The surface of acylphosphatase covered by this nanobody comprised one face of a helix and a neighbouring strand, where acidic and basic side chains lay among small hydrophobic ones. All structures and binding effects described here were predicted by computation, and none was measured in the laboratory.

Target sequence: MRKSFNIIVAGKVQGVWFRSSTLRKASDLTIVGWVRNCENGNVEIHAEGEEMDLELFVEWCKVGPELARVDDITVSEAKEVRCDDFLIANKSIG

Starting nanobody: EVQLVESGGGLVQPGGSLRLSCAASGRTSSIYNMAWFRQAPGQEREFVAGIWLSVGKNLYADSVRGRFTNSRDNSKNTLYLQMNSLRAEDTAVYYCAARTDKYSISVRNPKALDYWGQGTLVTVSS

Residues are numbered sequentially along each chain, without an antibody numbering scheme. Every swap was made in the binder and judged against the parent, the best design up to that point.

## Trial 1: positions 52 and 55

Trp52→Asp + Val55→Leu altered CDR2, where the tryptophan lay against target Lys62, Val70, Asp72 and Ile73, and the valine against Lys62 and Val63. With these swaps, the binder was predicted to bind less avidly. It could not be placed reliably on the target. A carboxylate probably suited this partly hydrophobic site poorly, although the swaps were not separated.

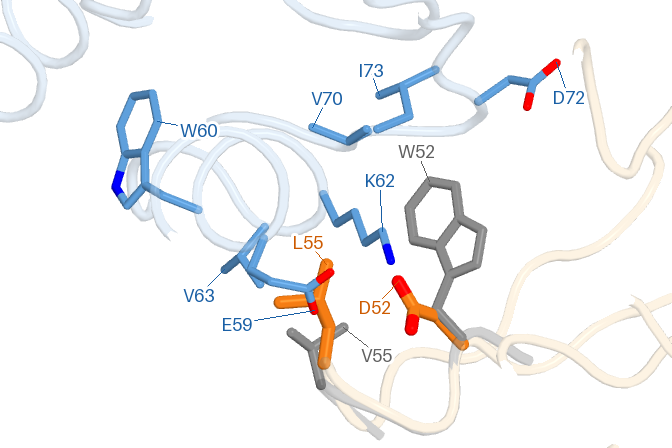
Trp52→Asp + Val55→Leu laid onto the parent's pose near target Lys62, Val63, Val70 and Ile73, with old side chains gray, new ones orange and target residues blue. Only one of the repeated predictions is pictured each time, with dashes for its possible hydrogen bonds; the description keeps to bonds found in a majority of the models.

## Trial 2: position 52

Trp52→Leu was examined alone, replacing the ring that spanned the target's helix and strand. Predicted binding was diminished, and no dependable pose emerged. Hydrophobic character by itself was apparently insufficient.

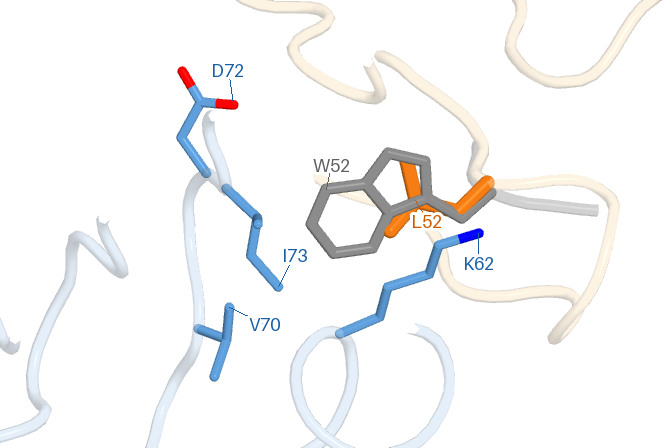
Trp52→Leu beside target Lys62, Val70, Asp72 and Ile73.

## Trial 3: position 112

Ala112→Gly removed a CDR3 methyl group that had no lasting contact with the target. The change seemed to do essentially nothing to modelled binding, and the parent was kept. Glycine likewise made no stable contact, which probably explained the indifference.

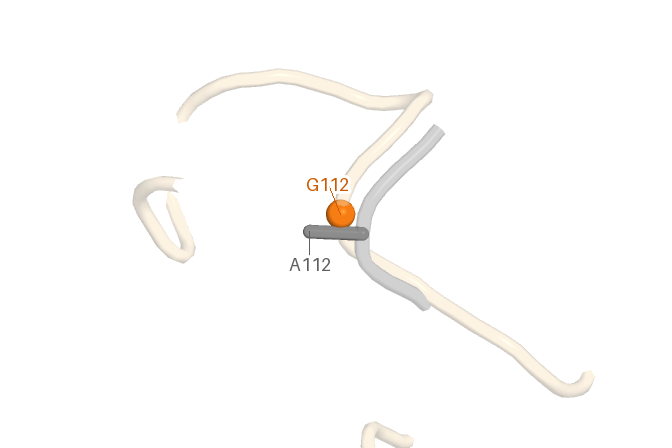
Ala112→Gly, with no target residue near enough to be drawn.

## Trial 4: positions 52 and 108

Trp52→Asp + Arg108→Ser replaced the tryptophan along with a CDR3 arginine that rested against target Asp71 and Asp72 and hydrogen-bonded to the Asp71 backbone. Once both were introduced, the nanobody became a weaker predicted binder, with an uncertain pose. Either the added negative charge or the lost positive one could have been unfavorable beside these aspartates.

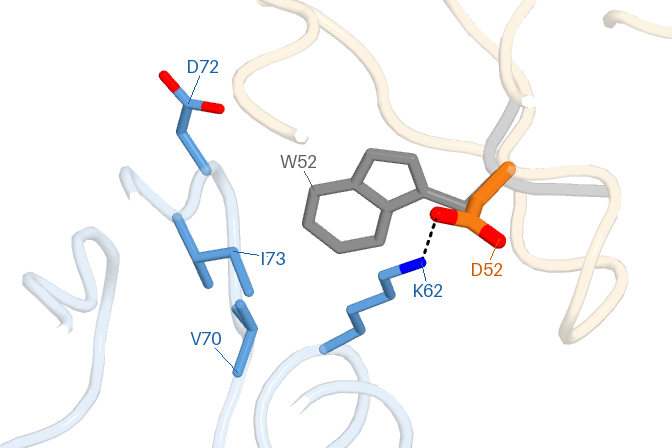
Trp52→Asp beside target Lys62, Val70, Asp72 and Ile73.

## Trial 5: positions 103 and 104

Tyr103→Gln + Ser104→Glu was assessed next. In CDR3, the tyrosine had touched target Phe5 and Glu55 and hydrogen-bonded to Glu51, while the serine shared a backbone hydrogen bond with Val75. The variant's computed binding was stronger than the parent's, and it became the new parent.

Gln103 held no persistent contact. Glu104 kept the backbone bond, lay against Val75 and Lys62, and formed a salt bridge with that lysine. This pairing plausibly outweighed repulsion from nearby target Glu59, though neither swap was tested alone.

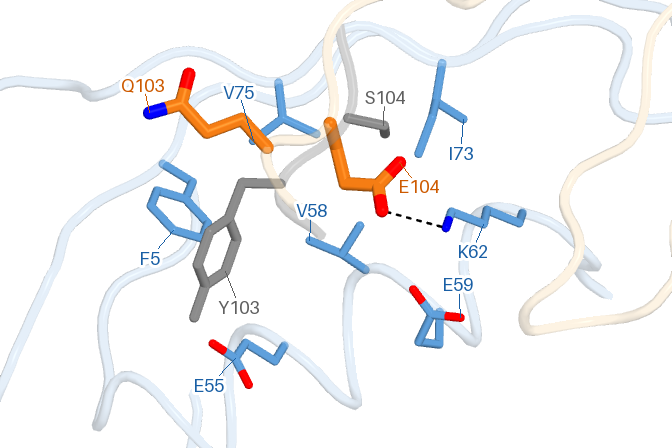
Tyr103→Gln + Ser104→Glu among target Phe5, Glu55, Glu59, Lys62 and Val75.

## Trial 6: positions 55 and 102

Val55→Pro + Lys102→Arg changed the valine touching target Lys62 and Val63 and the lysine salt-bridged to Glu55. With this pair, the binder was expected to bind far less avidly, and its placement was unreliable. Because arginine preserved the charge, distortion of CDR2 by proline was a reasonable but unproven explanation.

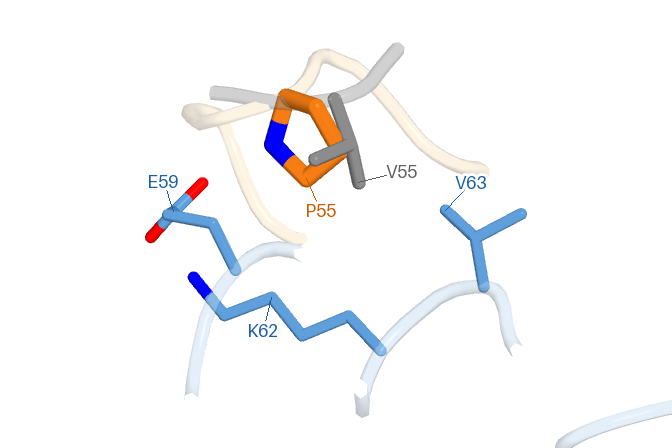
Val55→Pro near target Glu59, Lys62 and Val63.

## Trial 7: position 52

Trp52→Phe put a smaller aromatic ring in place of the indole contacting target Lys62, Val70, Asp72 and Ile73. Predicted binding was greatly diminished, and no convincing complex formed. As with leucine, the replacement probably covered too little surface to bridge helix and strand.

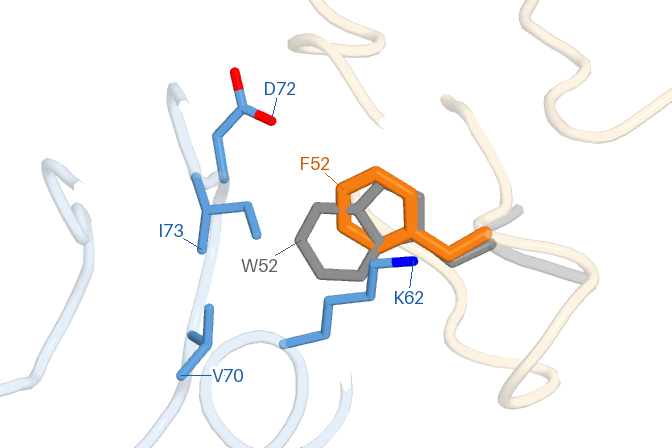
Trp52→Phe beside target Lys62, Val70, Asp72 and Ile73.

## Trial 8: positions 52 and 108

Trp52→Phe + Arg108→Lys combined the same ring swap with replacement of the arginine that touched target Asp72 and bonded to the Asp71 backbone. The change seemed to hurt modelled binding severely, leaving the pose unresolved. Phenylalanine alone had already produced a loss of this order, so little could be inferred about lysine.

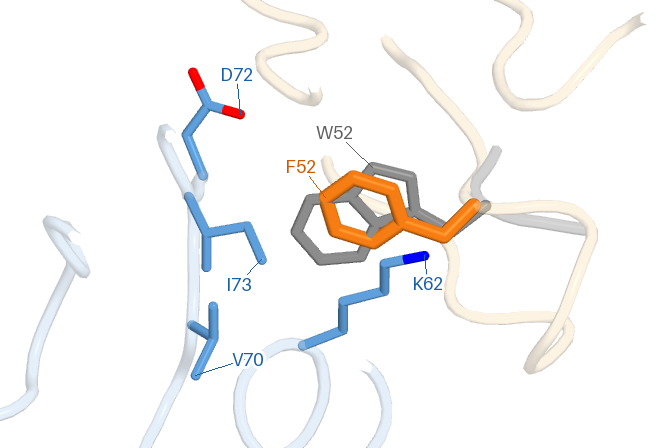
Trp52→Phe, from the paired swap, near target Lys62, Val70, Asp72 and Ile73.

## Trial 9: positions 52 and 107

Trp52→Met + Val107→Glu replaced the bridging tryptophan and a CDR3 valine that only grazed target Asp72. Once these were introduced, the nanobody became a much weaker predicted binder, without a trustworthy pose. Flexible methionine may have been a poor substitute for a flat ring, and glutamate may have been repelled by Asp72.

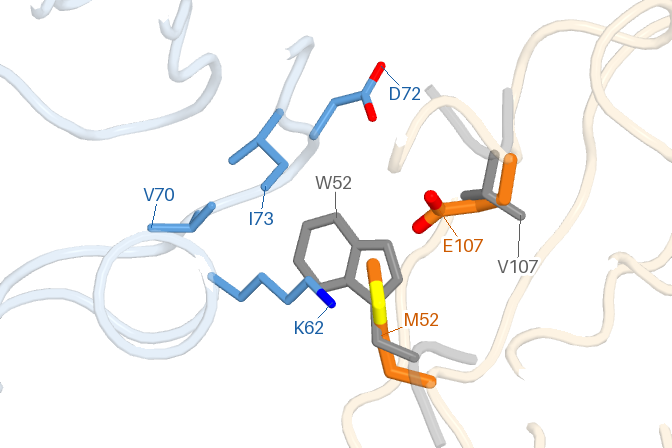
Trp52→Met + Val107→Glu laid onto the parent's pose near target Lys62, Val70, Asp72 and Ile73.

## Trial 10: position 108

Arg108→Lys was assessed by itself, at the residue touching target Asp72 and the Asp71 backbone. Computed binding was weaker than the parent's. Lysine retained both contacts, so these did not explain the loss. Arginine's broad, planar guanidinium group may simply have fitted the strand better.

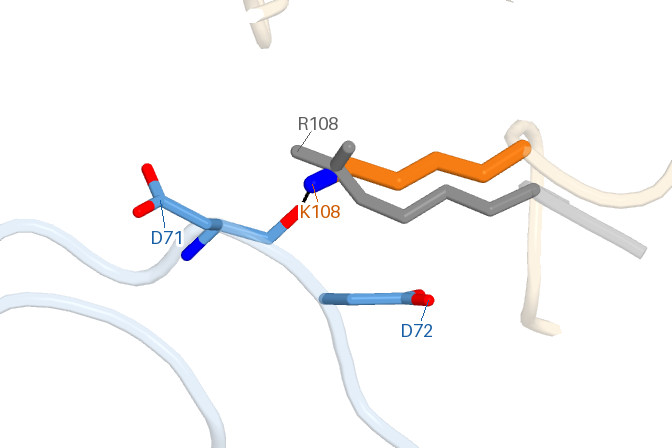
Arg108→Lys beside target Asp71 and Asp72.

## Trial 11: positions 102 and 107

Lys102→Tyr + Val107→Thr replaced the salt-bridge partner of target Glu55 and the valine at the edge of Asp72. With these swaps, the binder was predicted to bind less avidly, and its position became uncertain. Tyrosine could not preserve the charge pair, but the polar threonine may also have contributed.

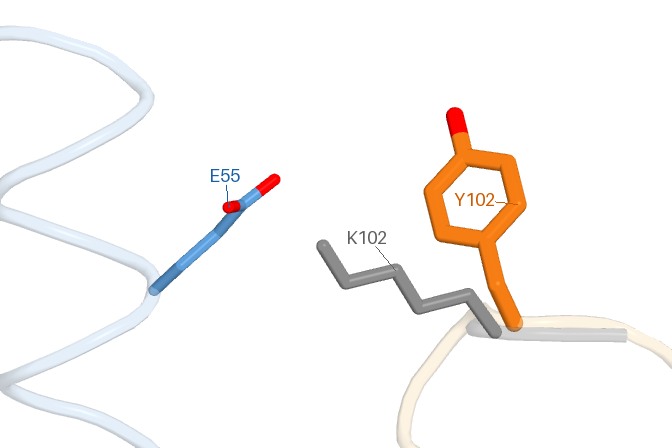
Lys102→Tyr beside target Glu55.

## Trial 12: position 54

Ser54→Arg was examined in CDR2, where the serine hydrogen-bonded to target Glu59 and Lys62. Predicted binding was enhanced, and the swap was carried forward. Arginine gave up both bonds and only brushed Glu59, so direct contacts did not account for the gain. Its positive charge may have eased the repulsion between target Glu59 and binder Glu104.

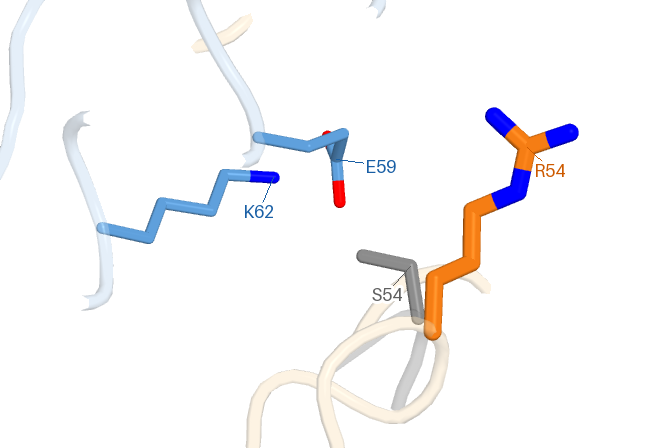
Ser54→Arg beside target Glu59 and Lys62.

## Trial 13: positions 52 and 108

Trp52→Phe + Arg108→Lys was repeated on the new parent, in which the tryptophan kept its usual neighbours and Arg108 leaned on target Asp72. The change seemed to hurt predicted binding greatly, and no pose was secure. Arg54 apparently could not compensate for two individually unfavorable swaps.

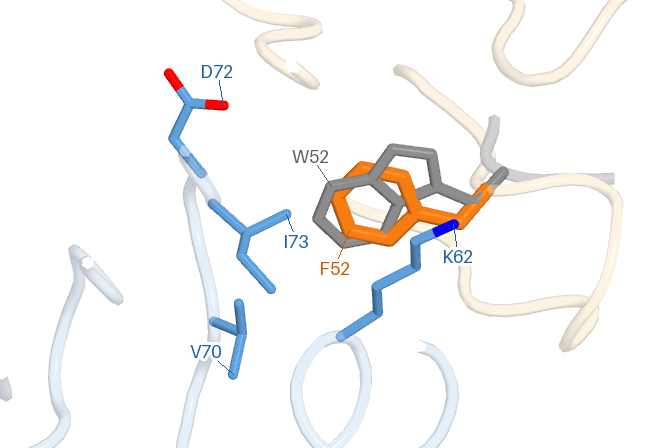
Trp52→Phe in the Arg54 background, near target Lys62, Val70, Asp72 and Ile73.

## Trial 14: positions 52 and 103

Trp52→Phe + Gln103→Arg exchanged the ring between helix and strand, together with a glutamine lacking stable target contacts. Once both were introduced, the nanobody became a far weaker binder in the model and could not be positioned with confidence. The missing indole was the likelier cause, given its earlier effect alone.

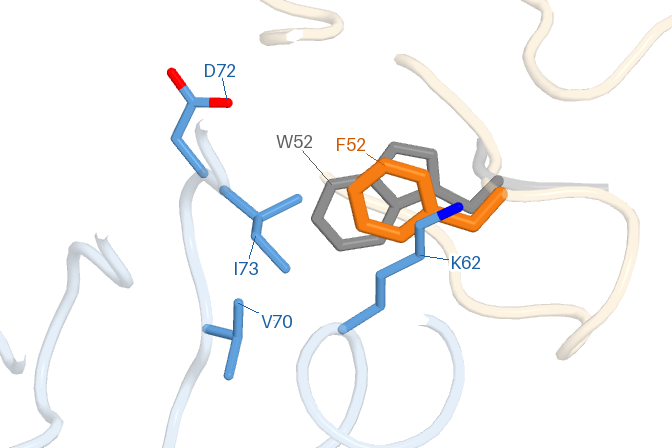
Trp52→Phe, from the variant also bearing Arg103, near target Lys62, Val70, Asp72 and Ile73.

## Trial 15: position 108

Arg108→Pro was assessed at the residue resting on target Asp72. Computed binding was much weaker than the parent's, with no reliable pose. Proline removed both charge and reach, and may also have bent CDR3.

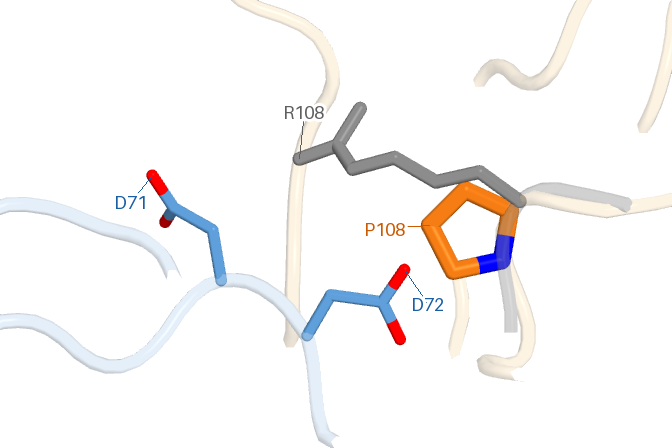
Arg108→Pro laid onto the parent's pose near target Asp71 and Asp72.

## Trial 16: position 108

Arg108→Glu reversed the charge of the same side chain next to target Asp72. With this swap, the binder was expected to bind far less avidly, and its placement was again doubtful. Repulsion from the strand's aspartates was a likely reason, although the lysine result suggested that shape mattered as well.

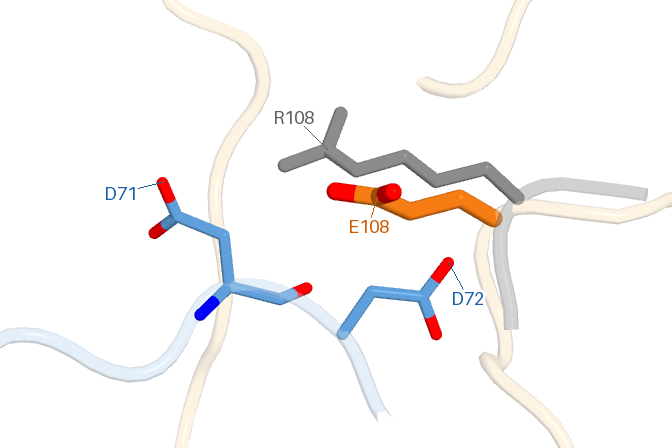
Arg108→Glu laid onto the parent's pose near target Asp71 and Asp72.

## Trial 17: positions 104 and 107

Glu104→Ser + Val107→Ile was examined next. The glutamate had paired with target Lys62, near Glu59, and held Val75, while the valine's backbone now hydrogen-bonded to Asp72. Predicted binding was sharply diminished.

Ser104 retained the packing and backbone bond with Val75 but lost the salt bridge, and Ile107 merely skimmed Asp72. Relief of like-charge encounters, at target Glu59 and between binder Arg99 and target Lys62, did not compensate. The result fitted an important role for the salt bridge without isolating it.

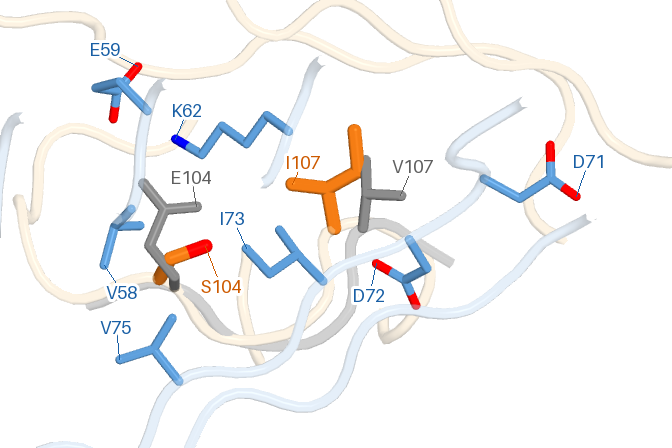
Glu104→Ser + Val107→Ile among target Glu59, Lys62, Asp72 and Val75.

## Trial 18: positions 59 and 107

Leu59→Ile + Val107→Leu changed a CDR2 leucine lying against target Asp71 and the valine backbone-bonded to Asp72. The change seemed to help predicted binding, and both swaps were kept.

Ile59 still touched Asp71, whereas Leu107 made only glancing contact with Asp72. Elsewhere, binder Tyr32 gained hydrogen bonds to target Glu59 and Lys62, and Arg108 settled against Asp71. Binder Lys57 lost its bond to the target's Val70 backbone, and Arg99 no longer lay close to Lys62. A small repositioning probably underlay the gain, which could not be assigned to either swap. Since the backbone bond at position 107 proved dispensable here, Glu104→Ser became the likelier cause of the preceding loss.

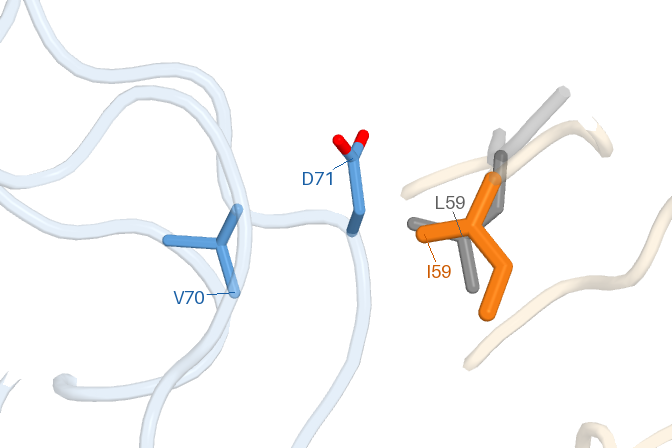
Leu59→Ile beside target Val70 and Asp71.

## The final design and the target's preferences

The best design carried Ser54→Arg + Leu59→Ile + Tyr103→Gln + Ser104→Glu + Val107→Leu. It was predicted to bind far better than the starting nanobody, through a confidently modelled interface.

Final nanobody: EVQLVESGGGLVQPGGSLRLSCAASGRTSSIYNMAWFRQAPGQEREFVAGIWLRVGKNIYADSVRGRFTNSRDNSKNTLYLQMNSLRAEDTAVYYCAARTDKQEISLRNPKALDYWGQGTLVTVSS

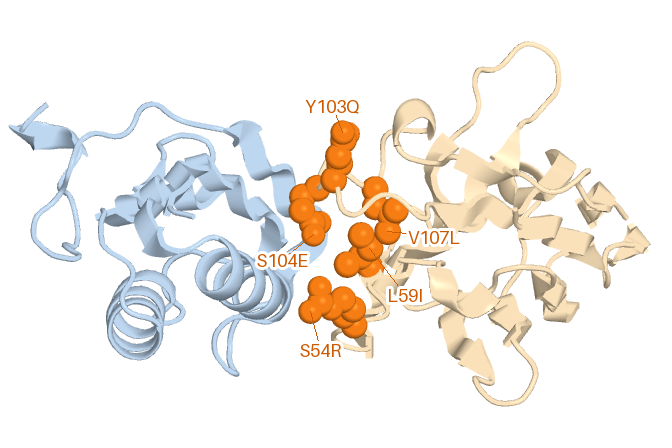
The final complex, with the target pale blue, the binder pale orange and side chains differing from the start as orange spheres.

The predictions favored tryptophan at binder position 52, spanning target Lys62, Val70, Asp72 and Ile73, and arginine at 108 against Asp71 and Asp72. On the helix, they favored arginine at 54 near Glu59 and, less directly, glutamate at 104, pairing with Lys62 while its backbone held Val75. Supporting contacts came from binder Tyr32 and Val55 on the helix, Lys57 at the Lys62 backbone, Ser106 at Asp72, and Ile59 and framework Arg65 at Asp71. Aliphatic side chains appeared suitable at 59 and 107.

The predictions argued against smaller residues at 52, even aromatic ones, and against lysine, proline or an acid at 108. Proline at 55, replacement of Lys102 and polar residues at 107 also warranted caution, although they were tried only in combination.